The target was a thiol-disulfide oxidoreductase from Actinomycetota.

Target sequence: MSRAAQSALLYDEACGFCRWSLDKILAWDRGKRVRPVAIQSGEGSRLLAPIAPDARLDSWHLVRDDGRLFSAGAAAEPLARLLPGGRPLAALFAAFPGVTERAYGLVARHRFLLARLLRVDANCQVRPRA

Starting minibinder sequence: PPPPPPERRREMRRDRRRFLRAFARVARAALGEEGDEVGEEEVFRLLPKLAAKGHPELVALFQIGMFLLILSYIPN

The two are predicted to dock like this:
């Protein structure tokens, strides 16, 4: 066994805000429980086989080591639970699941503005939906 | 990666308090409540009321704000 069991976090490698968020999540993940996988990679295609190819870039996805797949706002709670001190945030996401989906959608729609406010390089490429 | 330096942790706690205060003010206004109490316990009291009284977007704002605030203070 060359590494510990990890959950795969599938991300859009062409999006600067998404990469910024990923870098922060990976720095937060001191326990190394999250493995980044680009949606565009061969491993990404294999992990996201249950998702239609034209929907894979619509959101982030979390794939647990047991194969369970979570997308968009539904991934927020299981991702937060993996992070040190993240259980209260996970509980917040789980307590309001419909709101969590809406919150994810707001962030995704406004990622350029959020990147500007956070002083992040906002060189994100928006992938059109098929 | 190591924990943030002490001055960055103080900065984060200050910004978190400012965010919680601003959110609680907006939430109470939306609920027609009075008060100026702040803190995580007060906000957690307000969140279910906001959802029940038809303000799910305010709960979403809180989720977004807290998540992004935490991310912005994570060192590289």

All structures and binding outcomes described here are computed predictions, and none comes from an experiment.

## Design 1: position 55

The first edit changed the binder's histidine 55 to asparagine, in the loop before helix 3. The starting design, which served as the incumbent, could not be placed reliably on the target, so His55 had no known partners. The edit was predicted to impair binding. The new design could not be placed either, leaving no contacts to explain the result.

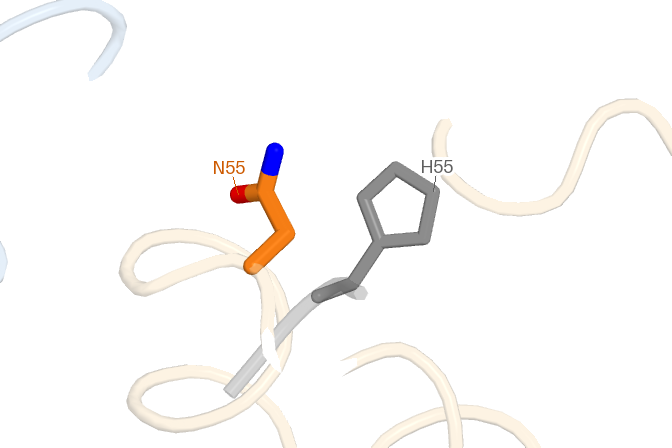
Histidine 55 to asparagine, with the old side chain gray and the new one orange; target residues, blue in these close-ups, are too distant to appear. Here and below, any dashes link polar atoms that lie close in one sampled model; a bond that most other predictions lack is treated as absent in the text.

## Design 2: all three helices

This design changed proline 6 to glutamate in helix 1, proline 48 to lysine and alanine 51 to valine in helix 2, and serine 72 to proline in helix 3. None of the old residues had established contacts. Together the edits left predicted binding essentially unchanged, and the incumbent stayed. The binder's position remained uncertain.

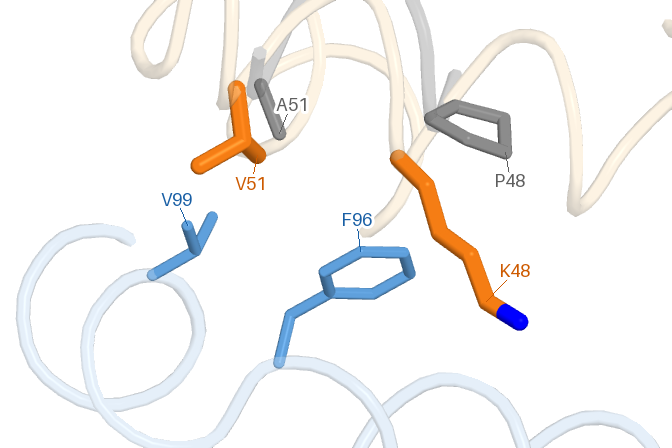
Alanine 51 to valine and proline 48 to lysine, with the target's Phe96 and Val99.

## Design 3: positions 59 and 68

Two hydrophobic residues of helix 3, neither with a known partner, were enlarged: valine 59 to methionine and leucine 68 to tyrosine. The calculation disfavored the pair. The extra bulk brought no dependable binding mode.

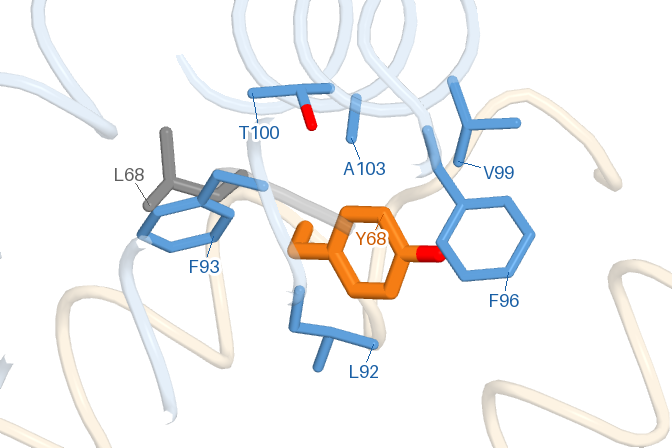
Leucine 68 to tyrosine, with target residues including Leu92, Phe93 and Phe96.

## Design 4: along helix 3

The edits were phenylalanine 62 to valine, phenylalanine 67 to glutamine, isoleucine 70 to valine and leucine 71 to phenylalanine, all at sites without assigned contacts. The set was computed to be unfavorable, and the interface stayed undefined. A net loss of nonpolar surface may have contributed.

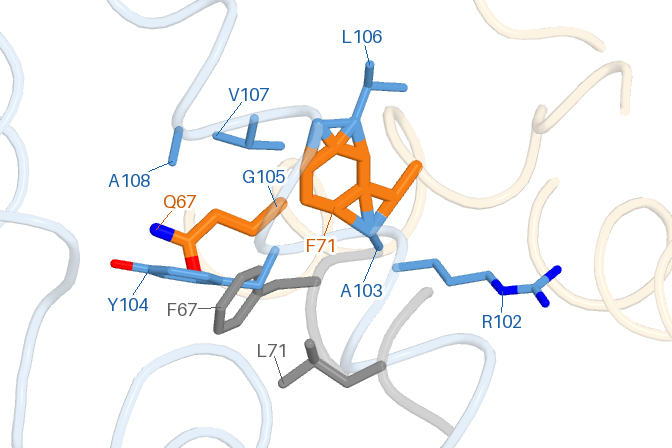
Leucine 71 to phenylalanine and phenylalanine 67 to glutamine, with the target's Arg102 through Ala108.

## Design 5: positions 56 and 63

Early in helix 3, where contacts were still unknown, the design changed proline 56 to glutamate and glutamine 63 to tyrosine. These edits were predicted to impair binding. With no trustworthy arrangement of the chains, the cause was unclear.

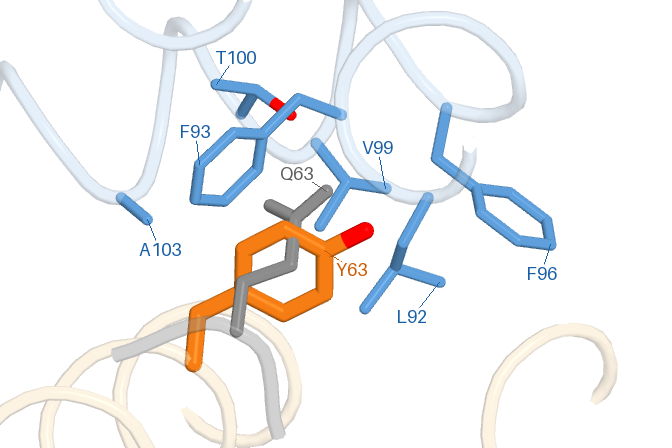
Glutamine 63 to tyrosine, with target residues including Leu92, Phe93 and Thr100.

## Design 6: positions 48 and 75

Two prolines without known partners gave way to hydrophobic residues: proline 48 to tryptophan in helix 2 and proline 75 to leucine at the end of helix 3. The combination was disfavored by the calculation, and neither new side chain found a reliable contact.

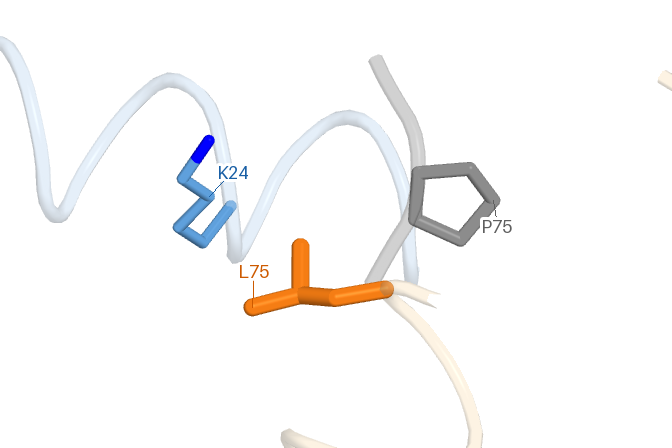
Proline 75 to leucine, with the target's Lys24.

## Design 7: positions 67 and 71

Changing phenylalanine 67 to glutamate and leucine 71 to arginine put opposite charges one turn apart on helix 3, at sites with no established contacts. The result was computed to be unfavorable, and placement remained uncertain. As in design 4, a polar residue had replaced Phe67, hinting that this face needed to stay hydrophobic.

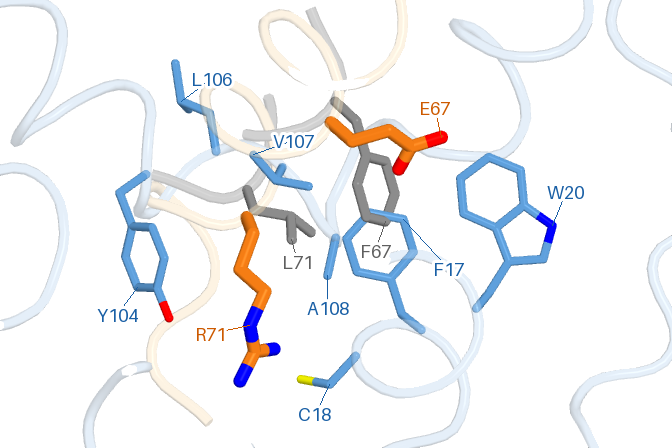
Leucine 71 to arginine and phenylalanine 67 to glutamate, with target residues including Phe17, Trp20 and Val107.

## Design 8: positions 57, 64, 67 and 72

Helix 3, its partners still unknown, received the edits glutamate 57 to lysine, isoleucine 64 to phenylalanine, phenylalanine 67 to tryptophan and serine 72 to methionine. The calculation disfavored them. No credible interface emerged, so the charge reversal could not be separated from the added bulk.

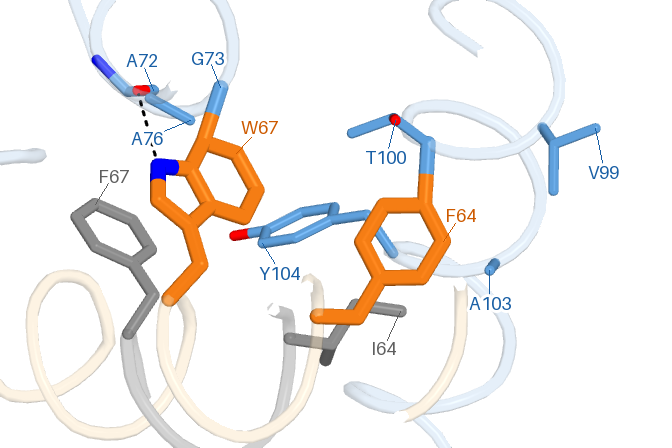
Phenylalanine 67 to tryptophan and isoleucine 64 to phenylalanine, with target residues including Thr100, Ala103 and Tyr104.

## Design 9: positions 62 and 75

Next came phenylalanine 62 to isoleucine and proline 75 to methionine, again at helix 3 sites without defined contacts. The pair was predicted to impair binding, and the model was too uncertain to show why.

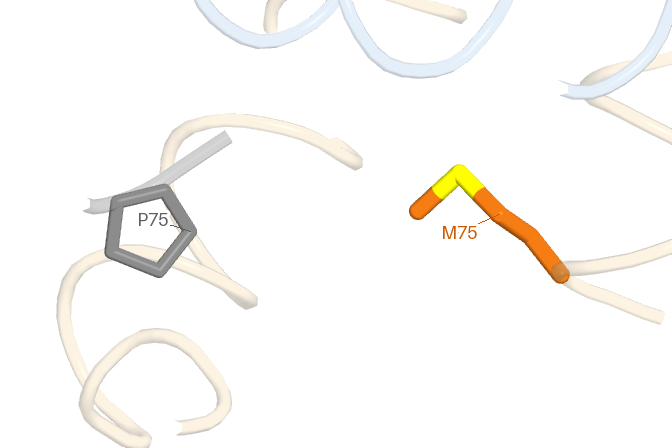
Proline 75 to methionine, with no target residue near enough to draw.

## Design 10: position 57

A single edit, glutamate 57 to glutamine, removed a negative charge near the start of helix 3. Glu57 had no identified partner. The edit was computed to be unfavorable. Since the two side chains are similar in size, the charge may have mattered, although no contacts were available to confirm this.

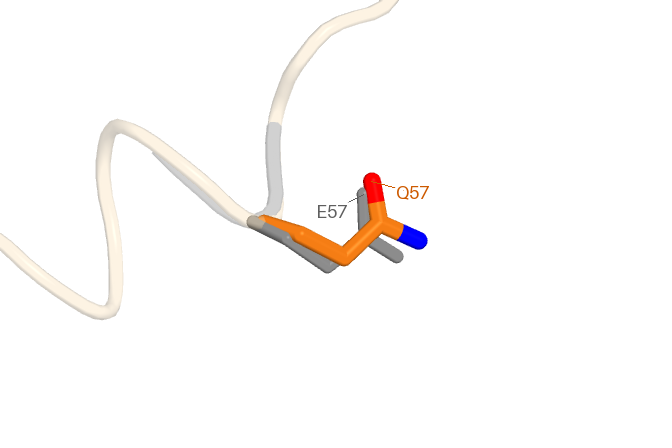
Glutamate 57 to glutamine, with no target residue within drawing range.

## Design 11: position 47

In helix 2, changing leucine 47 to phenylalanine introduced a ring at a site with no known contacts. The calculation disfavored it, for no evident structural reason. The starting design, still without a settled position, remained the incumbent.

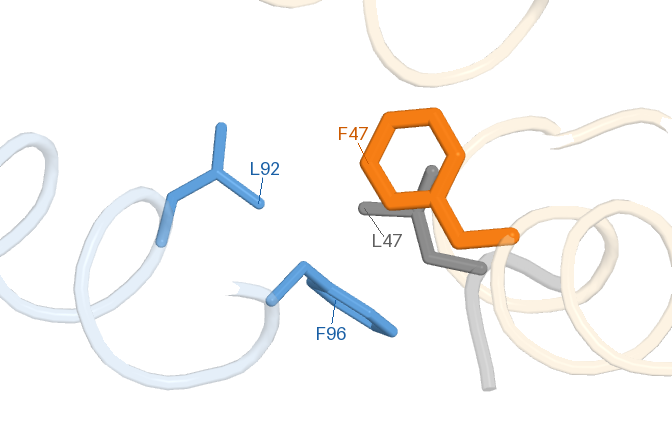
Leucine 47 to phenylalanine, with the target's Leu92 and Phe96.

## Design 12: positions 63 and 75

This design changed glutamine 63 to glutamate and proline 75 to serine, both in helix 3 and neither with established contacts. The pair was predicted to improve binding, and the design became the incumbent.

The binder now had a defined position. Glu63 lay against the target's Leu92, Phe93 and Thr100 and formed a hydrogen bond with Thr100, while Ser75 just grazed the target's Ala27. A carboxylate is a strong hydrogen-bond acceptor, and it may have fixed the helix in register on this largely nonpolar surface. Removing the proline may also have eased the helix end, so neither edit could take sole credit.

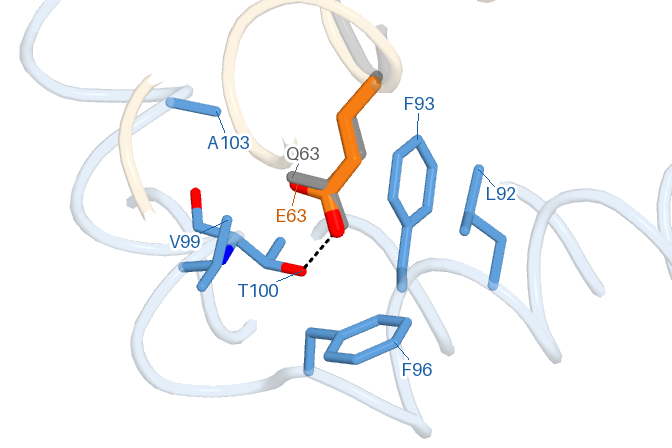
Glutamine 63 to glutamate, with target residues including Leu92, Phe93 and Thr100.

## Design 13: helices 2 and 3

The edits were leucine 47 to phenylalanine, alanine 51 to glutamate, proline 56 to tyrosine and leucine 71 to isoleucine. Leu47 and Ala51 had rested on the target's Phe96, Pro56 had brushed its Val99 and Arg102, and Leu71 had met its Trp20, Lys24 and Trp28.

The set was computed to be strongly unfavorable, and the incumbent stayed. The binder lost its defined position. A charge beside the target's Phe96 ring was one plausible cause, though the other edits also disturbed contact sites.

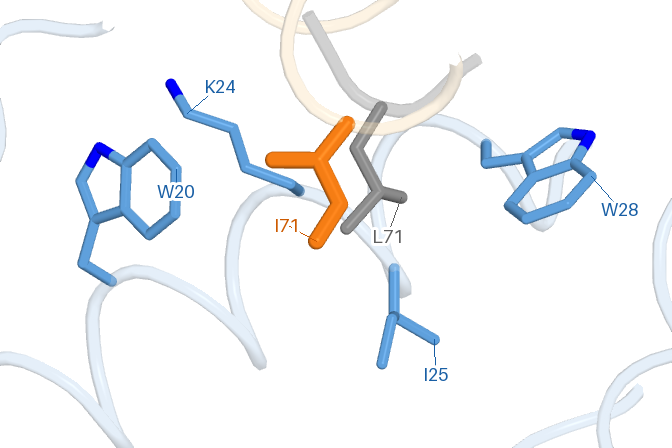
Leucine 71 to isoleucine, with the target's Trp20, Lys24, Ile25 and Trp28.

## Design 14: positions 70 and 74

Late in helix 3, the design changed isoleucine 70 to leucine and isoleucine 74 to tryptophan. Both old side chains had touched the target's Trp28. Ile74 had also contacted the target's Lys24 and Ala27, with a hydrogen bond from its own backbone to Lys24. The calculation strongly favored the pair, which was carried into a new incumbent.

Leu70 kept the Trp28 contact and reached the target's Leu89. Trp74 lay against the target's Trp28, Arg30 and Pro84, hydrogen bonding through its backbone to Arg30 and through its side chain to the backbone of Pro84. An indole offers both a broad nonpolar face and a hydrogen-bond donor, which probably suited this junction of helix and loops, although the edits were not tested separately.

The binder also shifted elsewhere. Its Phe67 and Leu71 gained the target's Ile25, and its Pro2 backbone bonded to Arg30. Meanwhile Ile64 lost the target's Leu106, and Leu71 lost Trp20.

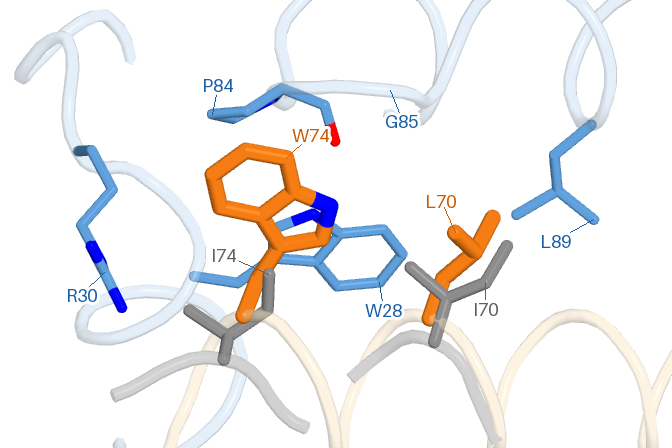
Isoleucine 74 to tryptophan and isoleucine 70 to leucine, with the target's Trp28, Arg30, Pro84, Gly85 and Leu89.

## Design 15: positions 60, 70, 74 and 75

This design changed alanine 60 to aspartate, leucine 70 to alanine, tryptophan 74 to lysine and serine 75 to tyrosine. Ala60 had touched the target's Ala103, and Ser75 its Lys24. Leu70 and Trp74 had covered the patch around the target's Trp28.

The edits were predicted to impair binding severely and were discarded. No reliable placement survived. Likely causes included lost packing around Trp28, a lysine near the positive Arg30, and an aspartate facing the nonpolar Ala103.

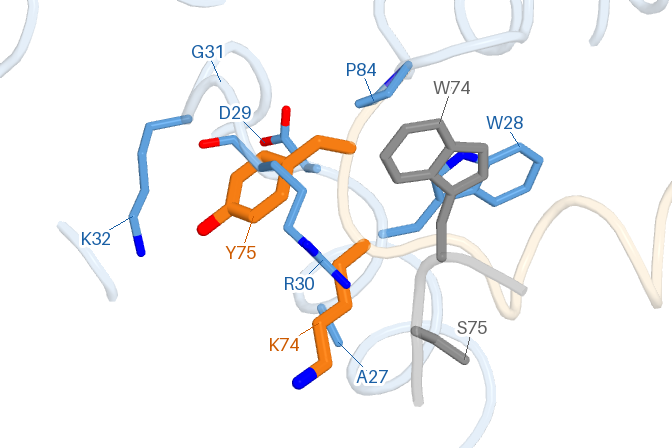
Tryptophan 74 to lysine and serine 75 to tyrosine, with target residues including Trp28, Arg30 and Pro84.

## Design 16: position 63

The sole edit was glutamate 63 to valine. Glu63 had contacted the target's Leu92 and Phe93 and hydrogen bonded to its Thr100. The calculation heavily disfavored the edit, so the incumbent kept its glutamate.

The binder could no longer be positioned with confidence, and here one edit was responsible. Valine might seem suited to such nonpolar neighbors, but it is shorter, cannot hydrogen bond through its side chain and is less suited to a helix. Reach and polarity probably mattered more than added hydrophobicity.

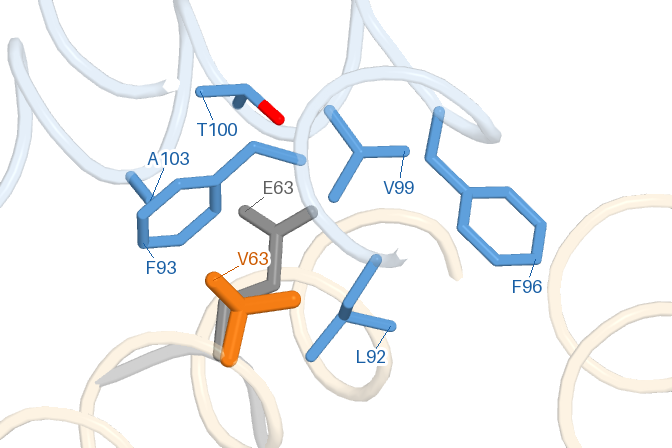
Glutamate 63 to valine, with target residues including Leu92, Phe93 and Thr100.

## Design 17: position 51

In helix 2, the edit was alanine 51 to valine, at a site touching the target's Phe96. It was computed to be favorable, making this design the incumbent.

Val51 kept the same partner, and the binder's Phe67 gained a contact with the target's Phe93. The extra methyl groups probably fitted more snugly against the Phe96 ring. The same edit had been part of design 2, where predicted binding hardly moved. Its benefit may have required an established interface, or the accompanying edits may have masked it.

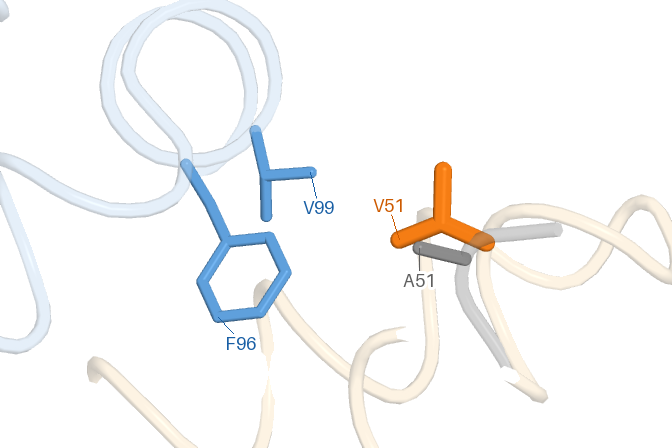
Alanine 51 to valine, with the target's Phe96 and Val99.

## Design 18: position 63 and the C-terminus

The edits were glutamate 63 to glutamine, tryptophan 74 to isoleucine, serine 75 to proline and asparagine 76 to aspartate. Glu63 had bonded to the target's Thr100, and Trp74 to its Arg30 and Pro84. Ser75 had touched the target's Lys24, while the terminal Asn76 had skimmed Lys24 and Arg30.

A large impairment of binding was predicted, and the incumbent stood. The binding mode became uncertain again. Three edits restored starting residues, probably weakening both the middle and the end of helix 3, but their shares could not be separated.

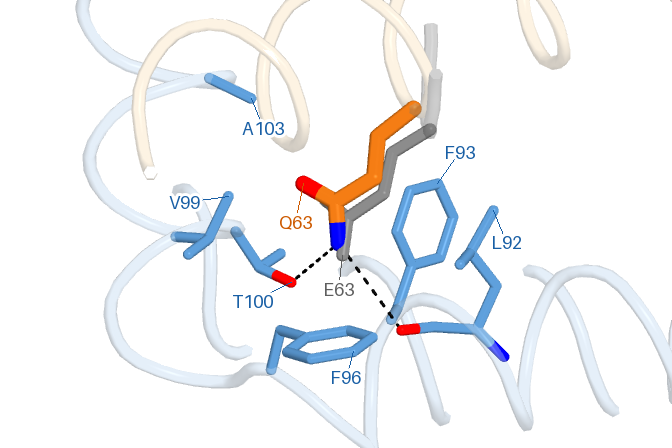
Glutamate 63 to glutamine, with target residues including Leu92, Phe93 and Thr100.

## Design 19: positions 12, 44, 48 and 72

This design changed methionine 12 to phenylalanine in helix 1, phenylalanine 44 to tryptophan and proline 48 to arginine in helix 2, and serine 72 to aspartate in helix 3. Only Pro48 had a consistent partner, the target's Phe96. The calculation favored the set, and all four edits were kept.

Trp44 now lay against the target's Leu92, Ala95 and Phe96, and Arg48 retained the Phe96 contact. Phe12 and Asp72 made no lasting target contacts, and the binder's Phe67 lost Phe93. The larger ring at position 44 plausibly extended the interface, and replacing Pro48 may have steadied helix 2, but no edit was isolated.

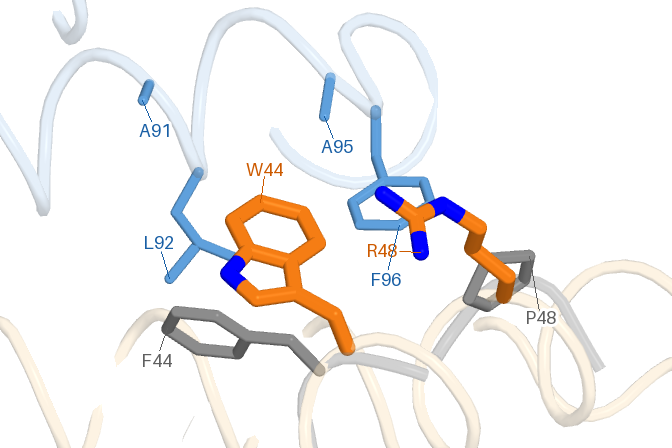
Phenylalanine 44 to tryptophan and proline 48 to arginine, with the target's Ala91, Leu92, Ala95 and Phe96.

## What the predictions favored

Design 19 was the best overall, combining the edits of designs 12, 14, 17 and 19. It had a confidently modelled interface and was predicted to bind far better than the start.

Final sequence: PPPPPPERRREFRRDRRRFLRAFARVARAALGEEGDEVGEEEVWRLLRKLVAKGHPELVALFEIGMFLLLLDYWSN

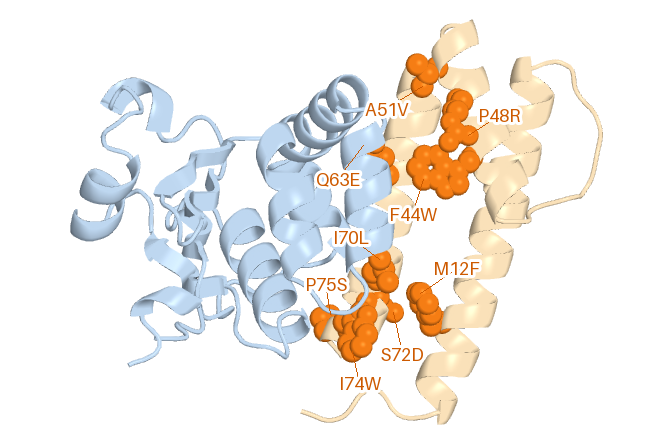
The final complex, with the target pale blue, the binder pale orange and side chains that differ from the start as orange spheres.

The predictions favored a mostly hydrophobic face on helix 3, held by a few polar contacts. Glutamate at binder position 63, bonded to the target's Thr100, had the most direct support. Near the helix end, the favored pairing was leucine at 70 and tryptophan at 74, which together covered the target's Trp28 and reached Leu89, Arg30 and Pro84. The binder's Phe67 and Leu71 supplied further nonpolar packing against Ile25 and Trp28.

Earlier in helix 3, the binder's small Ala60 faced the target's Ala103, and Ile64 met Ala103, Leu106 and Val107. The binder's Glu57 formed a salt bridge with the target's Arg102, consistent with the predicted cost of neutralizing it in design 10. Around the target's Phe96, the calculation favored valine at 51, flanked in the final model by the binder's Trp44, Leu47, Arg48 and Val59.

The clearest edit to avoid was valine in place of Glu63. The predictions also argued against glutamine at 57 and, before any interface was defined, asparagine at 55 and phenylalanine at 47. Designs with charges at 51, 60, 67, 71 or 74, or with smaller residues at 70 and 74, were disfavored too, though those warnings rested on combined edits.